Changing an antibody against a Paenibacillus EFTu/EF1A domain protein

The starting design is an antibody Fv modelled against a Paenibacillus protein containing a translation elongation factor EFTu/EF1A C-terminal domain.

Target: MLLLTASISYENVPFNISVKMRPSIDFGNGFSYSGIITPADKIEMFIMNKWYTVDINMFTVDEEVFGSISEMVKKGCIFKMKAGNNVVGRGRIIDFLFIQ

Starting design: VH: QVQLVQSGAEVKKPGSSVKVSCKASGYSFLIFSINWVRQAPGQGLEWMGRIGLRRGKTDYNGKFKGRVTITADKSTSTAYMELSSLRSEDTAVYYCARRNLDTGGLVYWGQGTLVTVSS VL: DIVMTQTPLSLPVTPGEPASISCRSSKSLVDIYNYVTLYWYLQKPGQSPQLLIYQVSDRASGVPDRFSGSGSGTDFTLKISRVEAEDVGVYYCAQKLRYTITFGGGTKVEIK

In silico complex, binder last:
Amino acid sequence: MLLLTASISYENVPFNISVKMRPSIDFGNGFSYSGIITPADKIEMFIMNKWYTVDINMFTVDEEVFGSISEMVKKGCIFKMKAGNNVVGRGRIIDFLFIQ
Amino acid sequence: QVQLVQSGAEVKKPGSSVKVSCKASGYSFLIFSINWVRQAPGQGLEWMGRIGLRRGKTDYNGKFKGRVTITADKSTSTAYMELSSLRSEDTAVYYCARRNLDTGGLVYWGQGTLVTVSS
Amino acid sequence: DIVMTQTPLSLPVTPGEPASISCRSSKSLVDIYNYVTLYWYLQKPGQSPQLLIYQVSDRASGVPDRFSGSGSGTDFTLKISRVEAEDVGVYYCAQKLRYTITFGGGTKVEIK
Repeated sequence: MLLLTASISYENVPFNISVKMRPSIDFGNGFSYSGIITPADKIEMFIMNKWYTVDINMFTVDEEVFGSISEMVKKGCIFKMKAGNNVVGRGRIIDFLFIQ
Repeated sequence: QVQLVQSGAEVKKPGSSVKVSCKASGYSFLIFSINWVRQAPGQGLEWMGRIGLRRGKTDYNGKFKGRVTITADKSTSTAYMELSSLRSEDTAVYYCARRNLDTGGLVYWGQGTLVTVSS
Repeated sequence: DIVMTQTPLSLPVTPGEPASISCRSSKSLVDIYNYVTLYWYLQKPGQSPQLLIYQVSDRASGVPDRFSGSGSGTDFTLKISRVEAEDVGVYYCAQKLRYTITFGGGTKVEIK
């Protein structure tokens, strides 16, 4: 599995977002990957247009998937957050760890 | 648009082998492994093994490791499962399947290939 | 190796009534970083399996909310709050350990 520490902001939505929501993460390669988000601070909601430090568990990224995206998974890399086909936010990778 | 199309039904004698194909389309073949799952008549699902397409790495169910060989041809986007030393209990429908990235579960399945082992 | 044991093997139900299917693993499924690799599949008559539930309790796309999953450790449950005729088929739990997938033996749900 791929673990990210990232800075994220929800944007382009009419309301604040529950921390339990699971966005799809798009690194710009045309694929979206499910992520489980855990905020660094104890919060229940993400306020729109505010930046938060989070951990993201990319639980569908195994060794083979990681091999296909490893050039895009780097410190400072920008990613989109999606709900279905709609971009609902963005993030920047602070750090990552791939666990077999 | 993701499709997995398998080769047709086969009738085999005990002691022979069978090779089932699974042609993939509608996605980048190298990103995803292909899994093989079988189902004997009236019985449950049984995972046989998988092949990772990027490096060709295989993992097998220990029940089948000595008799199953899974390969792939990247140029034709086709995976193969070969089962040797066939027995009557190998009579089953054989599926290829691929997971999706949203859930990690097997979401895309081939149509199945009936292999009948009879004397 | 992990063994997944389902009960019951056969579950006749009256339409509109609830159904409950149990799945037990021979080893505890450990939660690592809020992730447990437990799935539920439905195979309708004459069809390939379809994913219903992943991550113990999360419904796959298009799965009605009458389906719910729960459990932890060794014990997991799939519930159907009100069974409909289209829900007939064989239900399988499954777990994934790295690349290995282990299916339960299956539970046949049918209308009585």

Antibody residues are marked VH or VL and numbered sequentially along each chain. VH Leu101, in CDR-H3, nestles against target Phe31, Tyr33 and Val65, while VH Arg50, Arg55, Lys57 and Arg99 form salt bridges with the target's acidic stretch of Asp62, Glu63 and Glu64. VL tyrosines cover target Met1, Leu3, Phe59 and Ile99.

All structures and effects here are computed, with outcomes taken from interface scores rather than experiments. Each design is compared with the reference, the best design so far.

Problem: VH Arg50 pairs with target Glu64, VH Arg54 hydrogen-bonds to target Gly67's backbone, and VH Asn100 grazes target Thr60. What does VH Arg50→Lys/Arg54→Asn/Asn100→Leu do?

Solution: Predicted affinity decreases sharply, and no reliable pose emerges. Losing two arginines near the acidic stretch may matter, but the three changes cannot be separated.

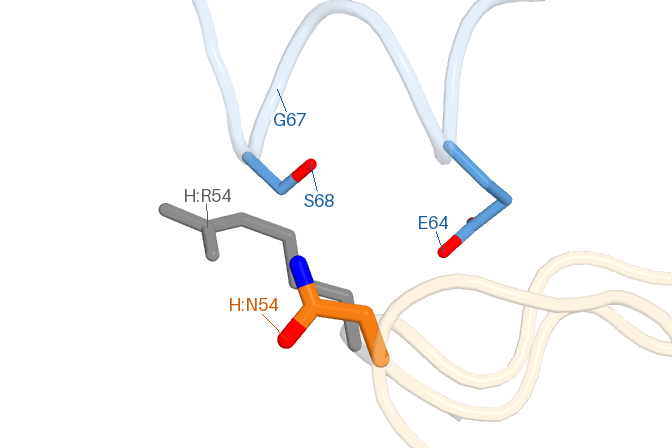
VH Arg54→Asn, with the old side chain gray and the new orange, beside target Glu64, Gly67 and Ser68 in blue. Dashes in these pictures mark polar contacts in a single prediction; the discussion ignores those that don't recur across predictions.

Problem: What follows from VH Ser33→Asp/Asp102→Asn/Gly104→Asp with VL Gln55→Ser? VH Asp102 has a backbone hydrogen bond to target Ser34, and the others skim target Glu64, Thr60, Arg22 and Ile36.

Solution: Predicted affinity is about unchanged, so the reference stays. VH Asn102 and VL Ser55 add hydrogen bonds to target Ser24 and Arg22, respectively, and VH Asp104 meets target Phe59 as VL Tyr54 leaves it. Repulsion between VH Asp33 and target Asp62 may cancel any gain.

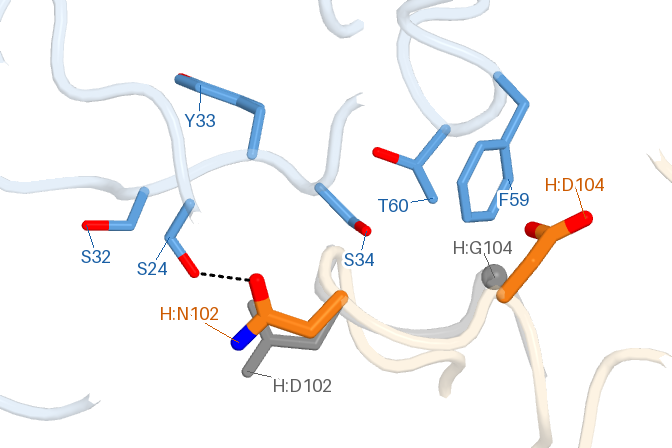
VH Asp102→Asn/Gly104→Asp with target Ser24, Ser34, Phe59 and Thr60.

Problem: VH Ser28 brushes target Phe31, VH Thr103 brushes target Phe59 and Thr60, and VH Leu106 and VL Leu97 make no lasting contact. How does VH Ser28→Pro/Thr103→Ser/Leu106→Phe with VL Leu97→Glu fare?

Solution: It is superior by the score and becomes the reference. Only VH Pro28 gains a contact, resting its nonpolar ring on target Phe31. That is a plausible cause, though the other changes could act indirectly.

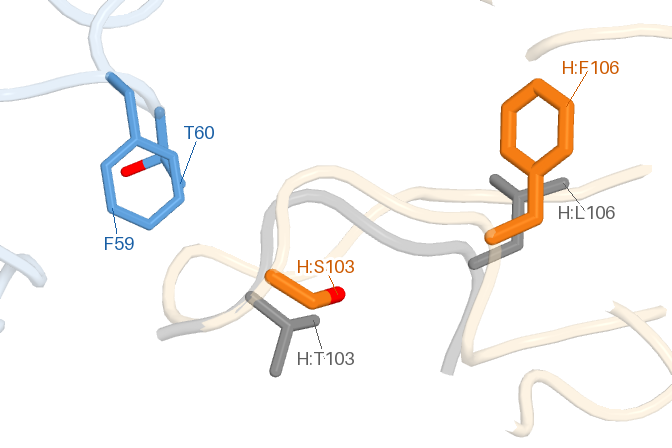
VH Thr103→Ser/Leu106→Phe with target Phe59 and Thr60.

Problem: VH Arg99 forms a salt bridge with target Asp62 and a hydrogen bond to target Thr60's backbone. What happens with VH Arg99→His alone?

Solution: The design is level by the score and is not kept. Histidine only skims the target, but VH Lys57 picks up a salt bridge to target Glu63 and VH Asp102 a hydrogen bond to target Ser34, perhaps compensating.

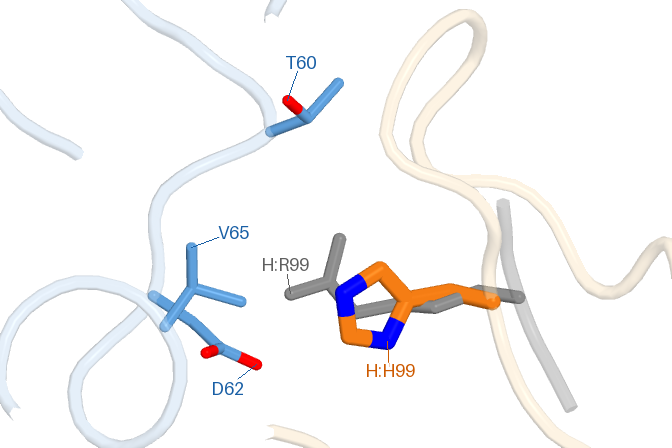
VH Arg99→His with target Thr60, Asp62 and Val65.

Problem: VH Ile31 lies against target Phe31, while VL Tyr99 leans on target Asp62 and hydrogen-bonds to target Glu63. What about VH Ile31→Arg with VL Tyr99→Asp?

Solution: The pair is expected to hurt. VH Arg31 contacts target Ser68 instead of the aromatic ring, and VL Asp99 holds no stable contact. Arginine probably suits a nonpolar partner poorly, as aspartate does an acidic one.

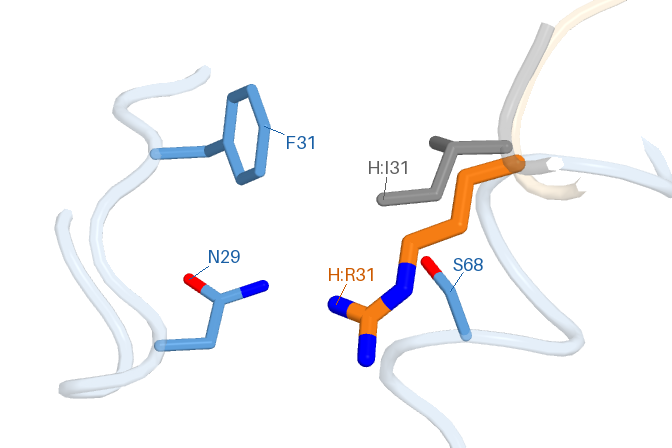
VH Ile31→Arg with target Asn29, Phe31 and Ser68.

Problem: What comes of VH Leu30→Thr/Ile31→Phe with VL Asn34→Gly? VH Leu30 has no steady partner, VH Ile31 touches target Phe31, and VL Asn34 grazes target Ile36 and Thr38.

Solution: Predicted affinity increases, and all three changes carry forward. VH Phe31 reaches both target Phe31 and Ser68. VL Tyr35 shifts from target Phe59 to Asn57, and VL Gln55 takes up the vacated contact. The broad aromatic ring may explain the gain, although it is not tested alone.

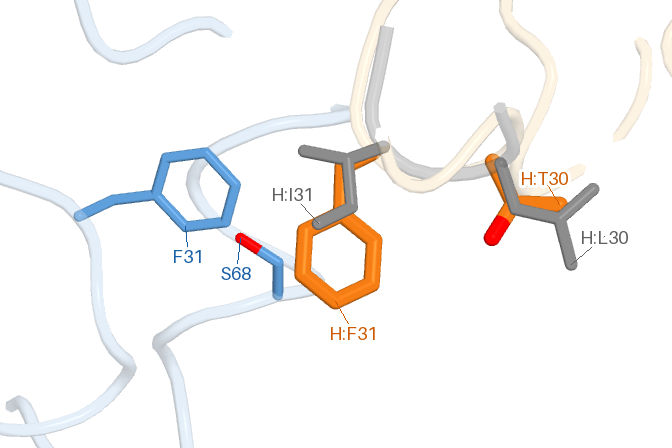
VH Leu30→Thr/Ile31→Phe with target Phe31 and Ser68.

Problem: VH Pro28 rests on target Phe31 and VL Asp58 pairs with target Arg22. VH Ser103 skims target Phe59 and Thr60, and VL Asp31 skims target Met1. How does VH Pro28→Trp/Ser103→Tyr with VL Asp31→Asn/Asp58→Gly compare?

Solution: It is far inferior by the score. VH Trp28 still touches target Phe31, but the salt bridge disappears, as does the backbone hydrogen bond between VH Leu101 and target Ser34. These losses seem to outweigh new packing elsewhere.

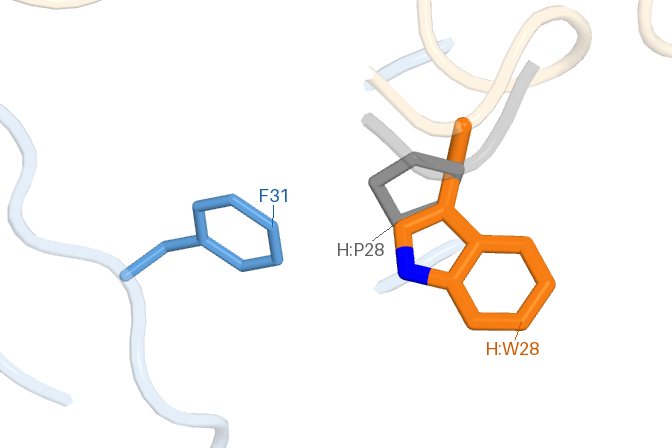
VH Pro28→Trp with target Phe31.

Problem: VH Phe31 and Phe32 both contact target Phe31, VH Arg54 bonds to target Gly67, and VL Asp31 brushes target Met1. What is the effect of VH Phe31→Ser/Phe32→Tyr/Arg54→Glu with VL Asp31→Tyr?

Solution: These changes are expected to reduce affinity greatly. VH Ser31 and Tyr32 make only glancing contacts, and VH Glu54 sits against the like-charged target Glu64. VH Leu101 loses its bond to target Ser34, and VL Tyr33 leaves target Met1 and Ile99, suggesting a widely loosened interface.

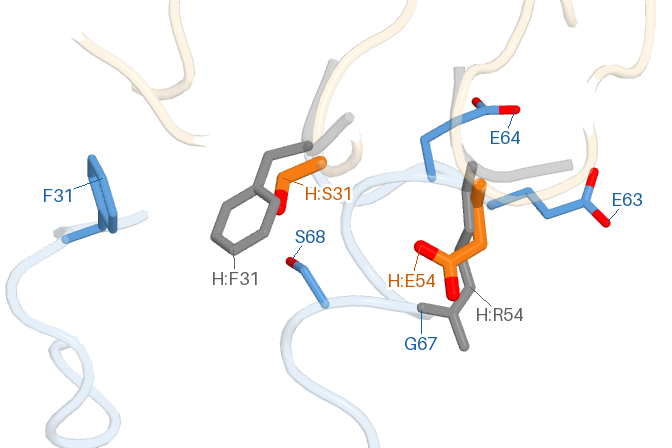
VH Phe31→Ser/Arg54→Glu with target Phe31, Glu64, Gly67 and Ser68.

Problem: VH Phe31 spans target Phe31 and Ser68, VH Ser103 grazes target Phe59 and Thr60, and VL Tyr99 hydrogen-bonds to target Glu63's backbone. Where does VH Phe31→Tyr/Ser103→Leu with VL Tyr99→Phe lead?

Solution: Predicted affinity decreases steeply, with no dependable pose to inspect. VL Phe99 lacks the hydroxyl needed for that hydrogen bond, but added bulk at either VH position could also be responsible.

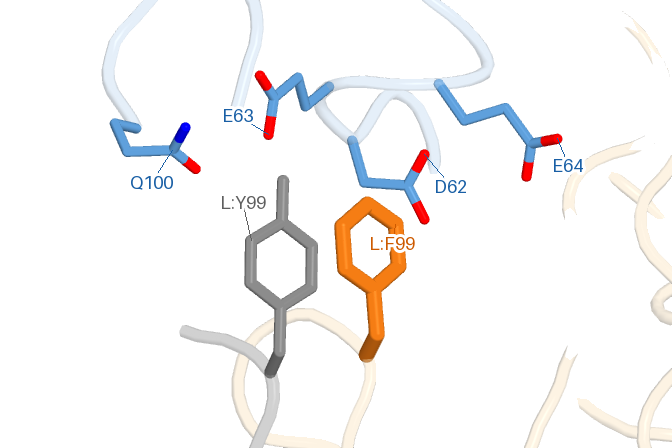
VL Tyr99→Phe with target Asp62, Glu63, Glu64 and Gln100.

Problem: VH Asp102 hydrogen-bonds through its backbone to target Ser34. Does VH Asp102→Glu make a difference?

Solution: This change is expected to enhance affinity and joins the reference. The backbone bond persists, while VH Arg54 gains contact with target Glu64 and VL Arg98 bonds to target Gln100's backbone. The longer side chain may subtly reseat the antibody, but its own contacts do not explain the gain.

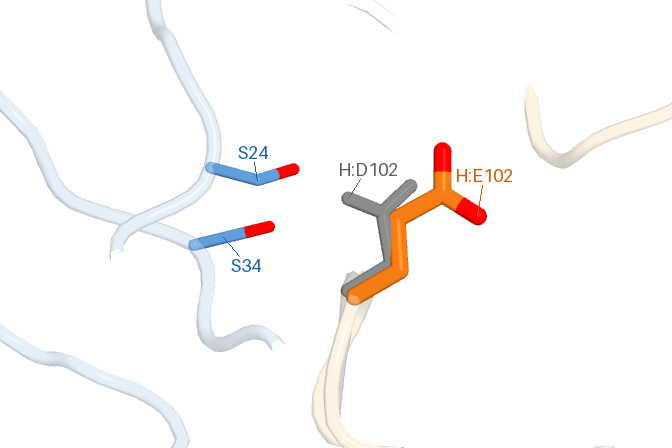
VH Asp102→Glu with target Ser24 and Ser34.

Problem: VH Gly104 lies just within reach of target Thr60. What does VH Gly104→Ser bring?

Solution: The design is inferior by the score. Serine presses on target Thr60, but VH Leu101 loses target Val65, VH Arg54 loses target Glu64, and VL Arg98 trades target Gln100 for a salt bridge with target Glu63. Even a small side chain here may displace CDR-H3.

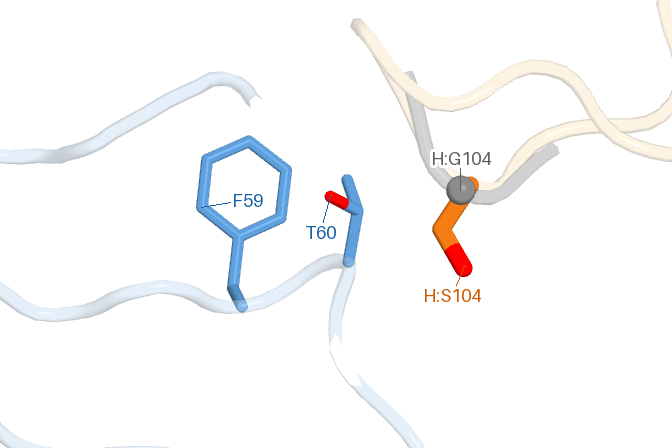
VH Gly104→Ser with target Phe59 and Thr60.

Problem: VH Leu53 brushes target Glu64, and VH Arg99 still bonds to target Thr60 and Asp62. How does VH Leu53→Pro/Arg99→His turn out?

Solution: The pair is expected to help, giving a new reference. Both new residues touch the target only lightly, but VH Phe31 gains a backbone-to-backbone hydrogen bond with target Val65. Since histidine alone is neutral in an earlier reference, proline may be shaping the neighboring loops, though the intervening changes could also matter.

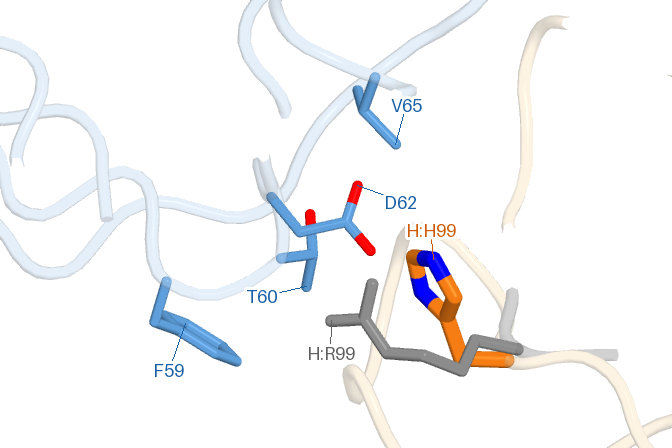
VH Arg99→His with target Phe59, Thr60, Asp62 and Val65.

Problem: What results from VH Phe31→Thr with VL Tyr35→Asn/Asp58→Gln/Tyr99→Glu? VH Phe31 engages target Phe31, Val65 and Ser68, VL Tyr35 covers target Ile36 and Asn57, and VL Asp58 and Tyr99 bond to target Arg22 and Glu63, respectively.

Solution: A large decrease in predicted affinity follows. VH Thr31 keeps only target Ser68, VL Asn35 and Gln58 scarcely reach their partners, and VL Glu99 brings negative charge near target Asp62. Lost packing and poorer charge matching probably combine.

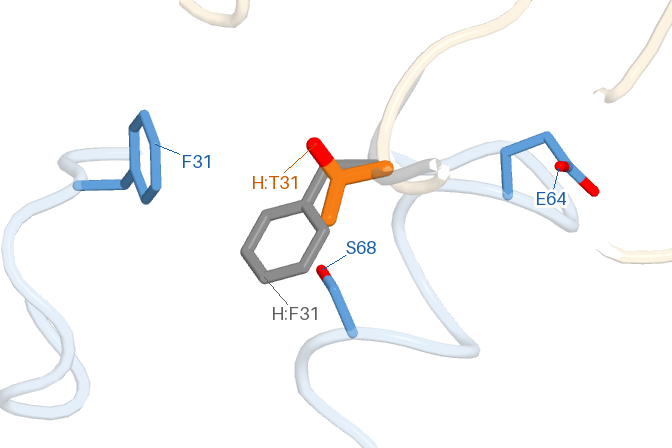
VH Phe31→Thr with target Phe31, Glu64 and Ser68.

Problem: VH Ser33 touches target Glu64, VH Arg55 pairs with target Glu63, VH Leu101 sits among target Phe31, Tyr33 and Val65, and VL Tyr54 meets target Phe59. What about VH Ser33→Thr/Arg55→Val/Leu101→Gly with VL Tyr54→Arg?

Solution: This set is expected to hurt badly and yields no trustworthy pose. Removing the leucine side chain and a salt bridge is a likely cause, though neither is isolated.

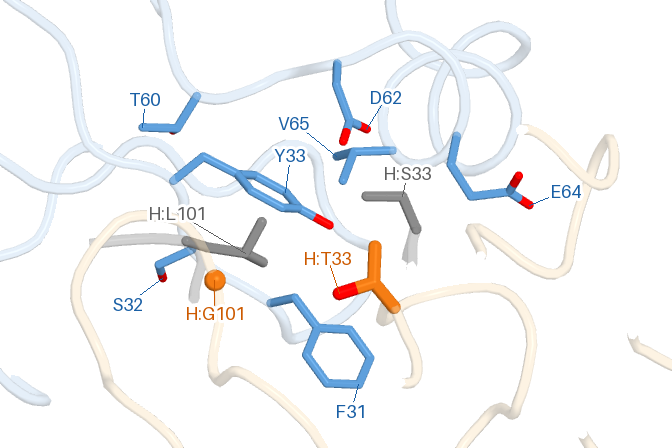
VH Ser33→Thr/Leu101→Gly with target Phe31, Tyr33, Glu64 and Val65.

Problem: VH Gly52 grazes target Glu64, VH Asn100 and Gly104 graze target Thr60, and VL Tyr54 rests on target Phe59. How does VH Gly52→Arg/Asn100→Gly/Gly104→Arg with VL Tyr54→Asp do?

Solution: By the score it is far inferior, and its placement is uncertain. Arginines may not fit where glycines sit close to the target, and losing the tyrosine ring could add to the cost.

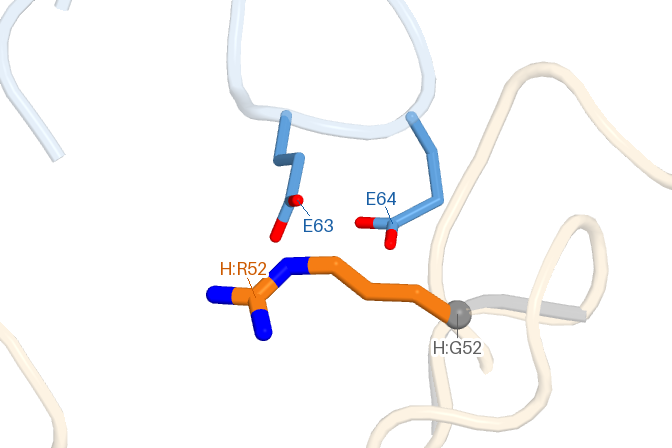
VH Gly52→Arg, laid onto the reference pose, with target Glu63 and Glu64.

Problem: VH Leu101 contacts target Phe31, Tyr33 and Val65, and its backbone bonds to target Ser34 and Thr60. What does VH Leu101→Phe do alone?

Solution: It is expected to reduce affinity markedly. Phenylalanine keeps all those contacts, but VH Phe31 loses its backbone bond to target Val65, and VH Phe32 no longer touches that valine. The larger ring appears to crowd its neighbors away.

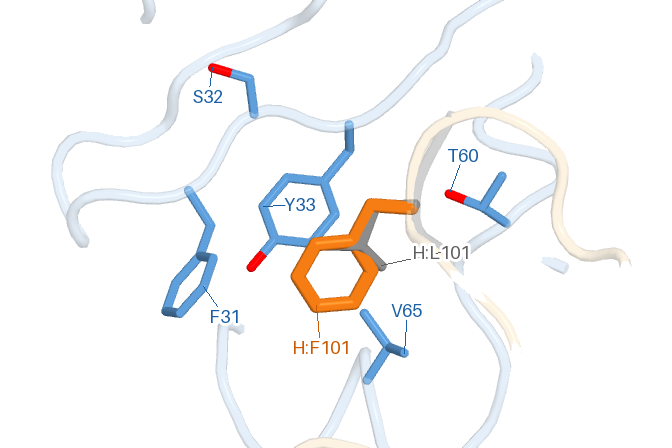
VH Leu101→Phe with target Phe31, Tyr33, Thr60 and Val65.

Problem: VH Lys57 now lies against target Glu63 without a salt bridge. What happens with VH Lys57→Ser?

Solution: Predicted affinity holds about steady, and the reference stays. Serine hydrogen-bonds to the same glutamate, apparently an even trade.

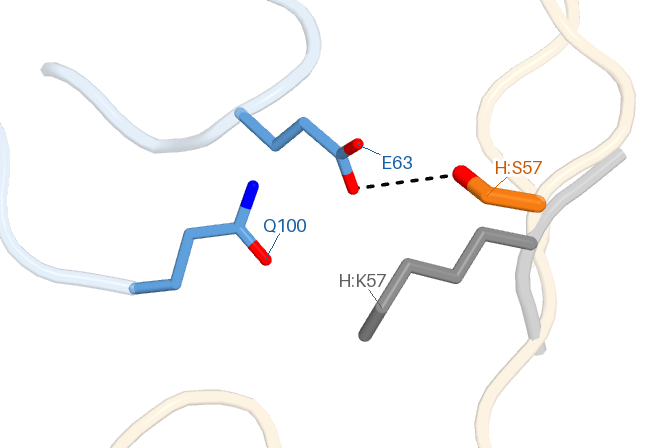
VH Lys57→Ser with target Glu63 and Gln100.

Problem: VH Ser33 touches target Glu64, and VH Glu102 bonds to target Ser34. VL Tyr33 covers target Met1, Leu3 and Ile99, and VL Gln55 meets target Arg22 and Phe59. How does VH Ser33→His/Glu102→Lys with VL Tyr33→Met/Gln55→Trp fare?

Solution: Predicted affinity decreases greatly, and no pose is reliable enough to show why. The charge reversal, added bulk and lost tyrosine are all candidates.

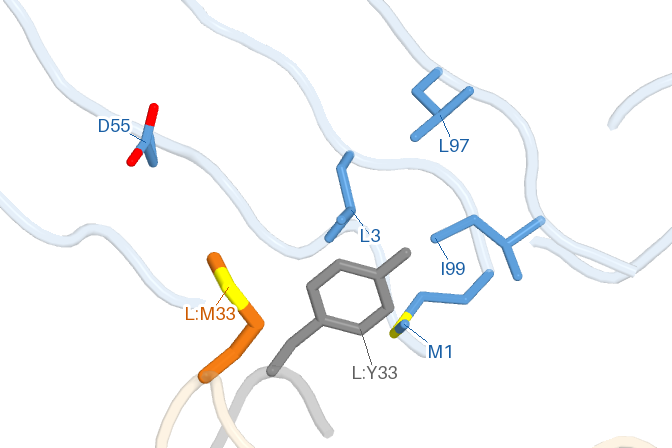
VL Tyr33→Met, laid onto the reference pose, with target Met1, Leu3 and Ile99.

The best design overall carries VH Ser28→Pro/Leu30→Thr/Ile31→Phe/Leu53→Pro/Arg99→His/Asp102→Glu/Thr103→Ser/Leu106→Phe and VL Asn34→Gly/Leu97→Glu. It is far superior to the start by the score, and its interface is predicted with confidence.

Final design: VH: QVQLVQSGAEVKKPGSSVKVSCKASGYPFTFFSINWVRQAPGQGLEWMGRIGPRRGKTDYNGKFKGRVTITADKSTSTAYMELSSLRSEDTAVYYCARHNLESGGFVYWGQGTLVTVSS VL: DIVMTQTPLSLPVTPGEPASISCRSSKSLVDIYGYVTLYWYLQKPGQSPQLLIYQVSDRASGVPDRFSGSGSGTDFTLKISRVEAEDVGVYYCAQKERYTITFGGGTKVEIK

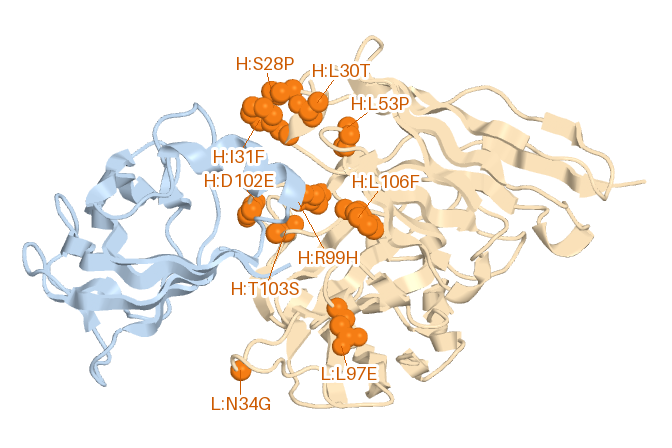
The whole final complex, with the target pale blue, the antibody pale orange and side chains that differ from the start as orange spheres.

The predictions favor a closely fitted nonpolar cluster around target Phe31 and Val65, built from VH Pro28, Phe31, Phe32 and Leu101. Single changes give the clearest guidance, favoring leucine over phenylalanine at VH 101, glutamate over aspartate at VH 102, and glycine over serine at VH 104. Backbone hydrogen bonds from this loop to target Ser34 and Thr60 complete the fit.

Along the acidic stretch, the favored design keeps VH Arg50 and Arg55 as salt-bridge partners and VL Tyr99 as a hydrogen-bond donor, while VH 57 and 99 tolerate serine and histidine, respectively. It also keeps VL Tyr33, Tyr35 and Tyr54 on the largely nonpolar surfaces around target Met1, Ile36 and Phe59, and VL Asp58 opposite target Arg22. Support for these retained residues comes from grouped changes and is less certain. The predictions argue against shrinking the aromatic contacts, adding negative charge beside target Asp62 to Glu64, and crowding CDR-H3 with larger side chains.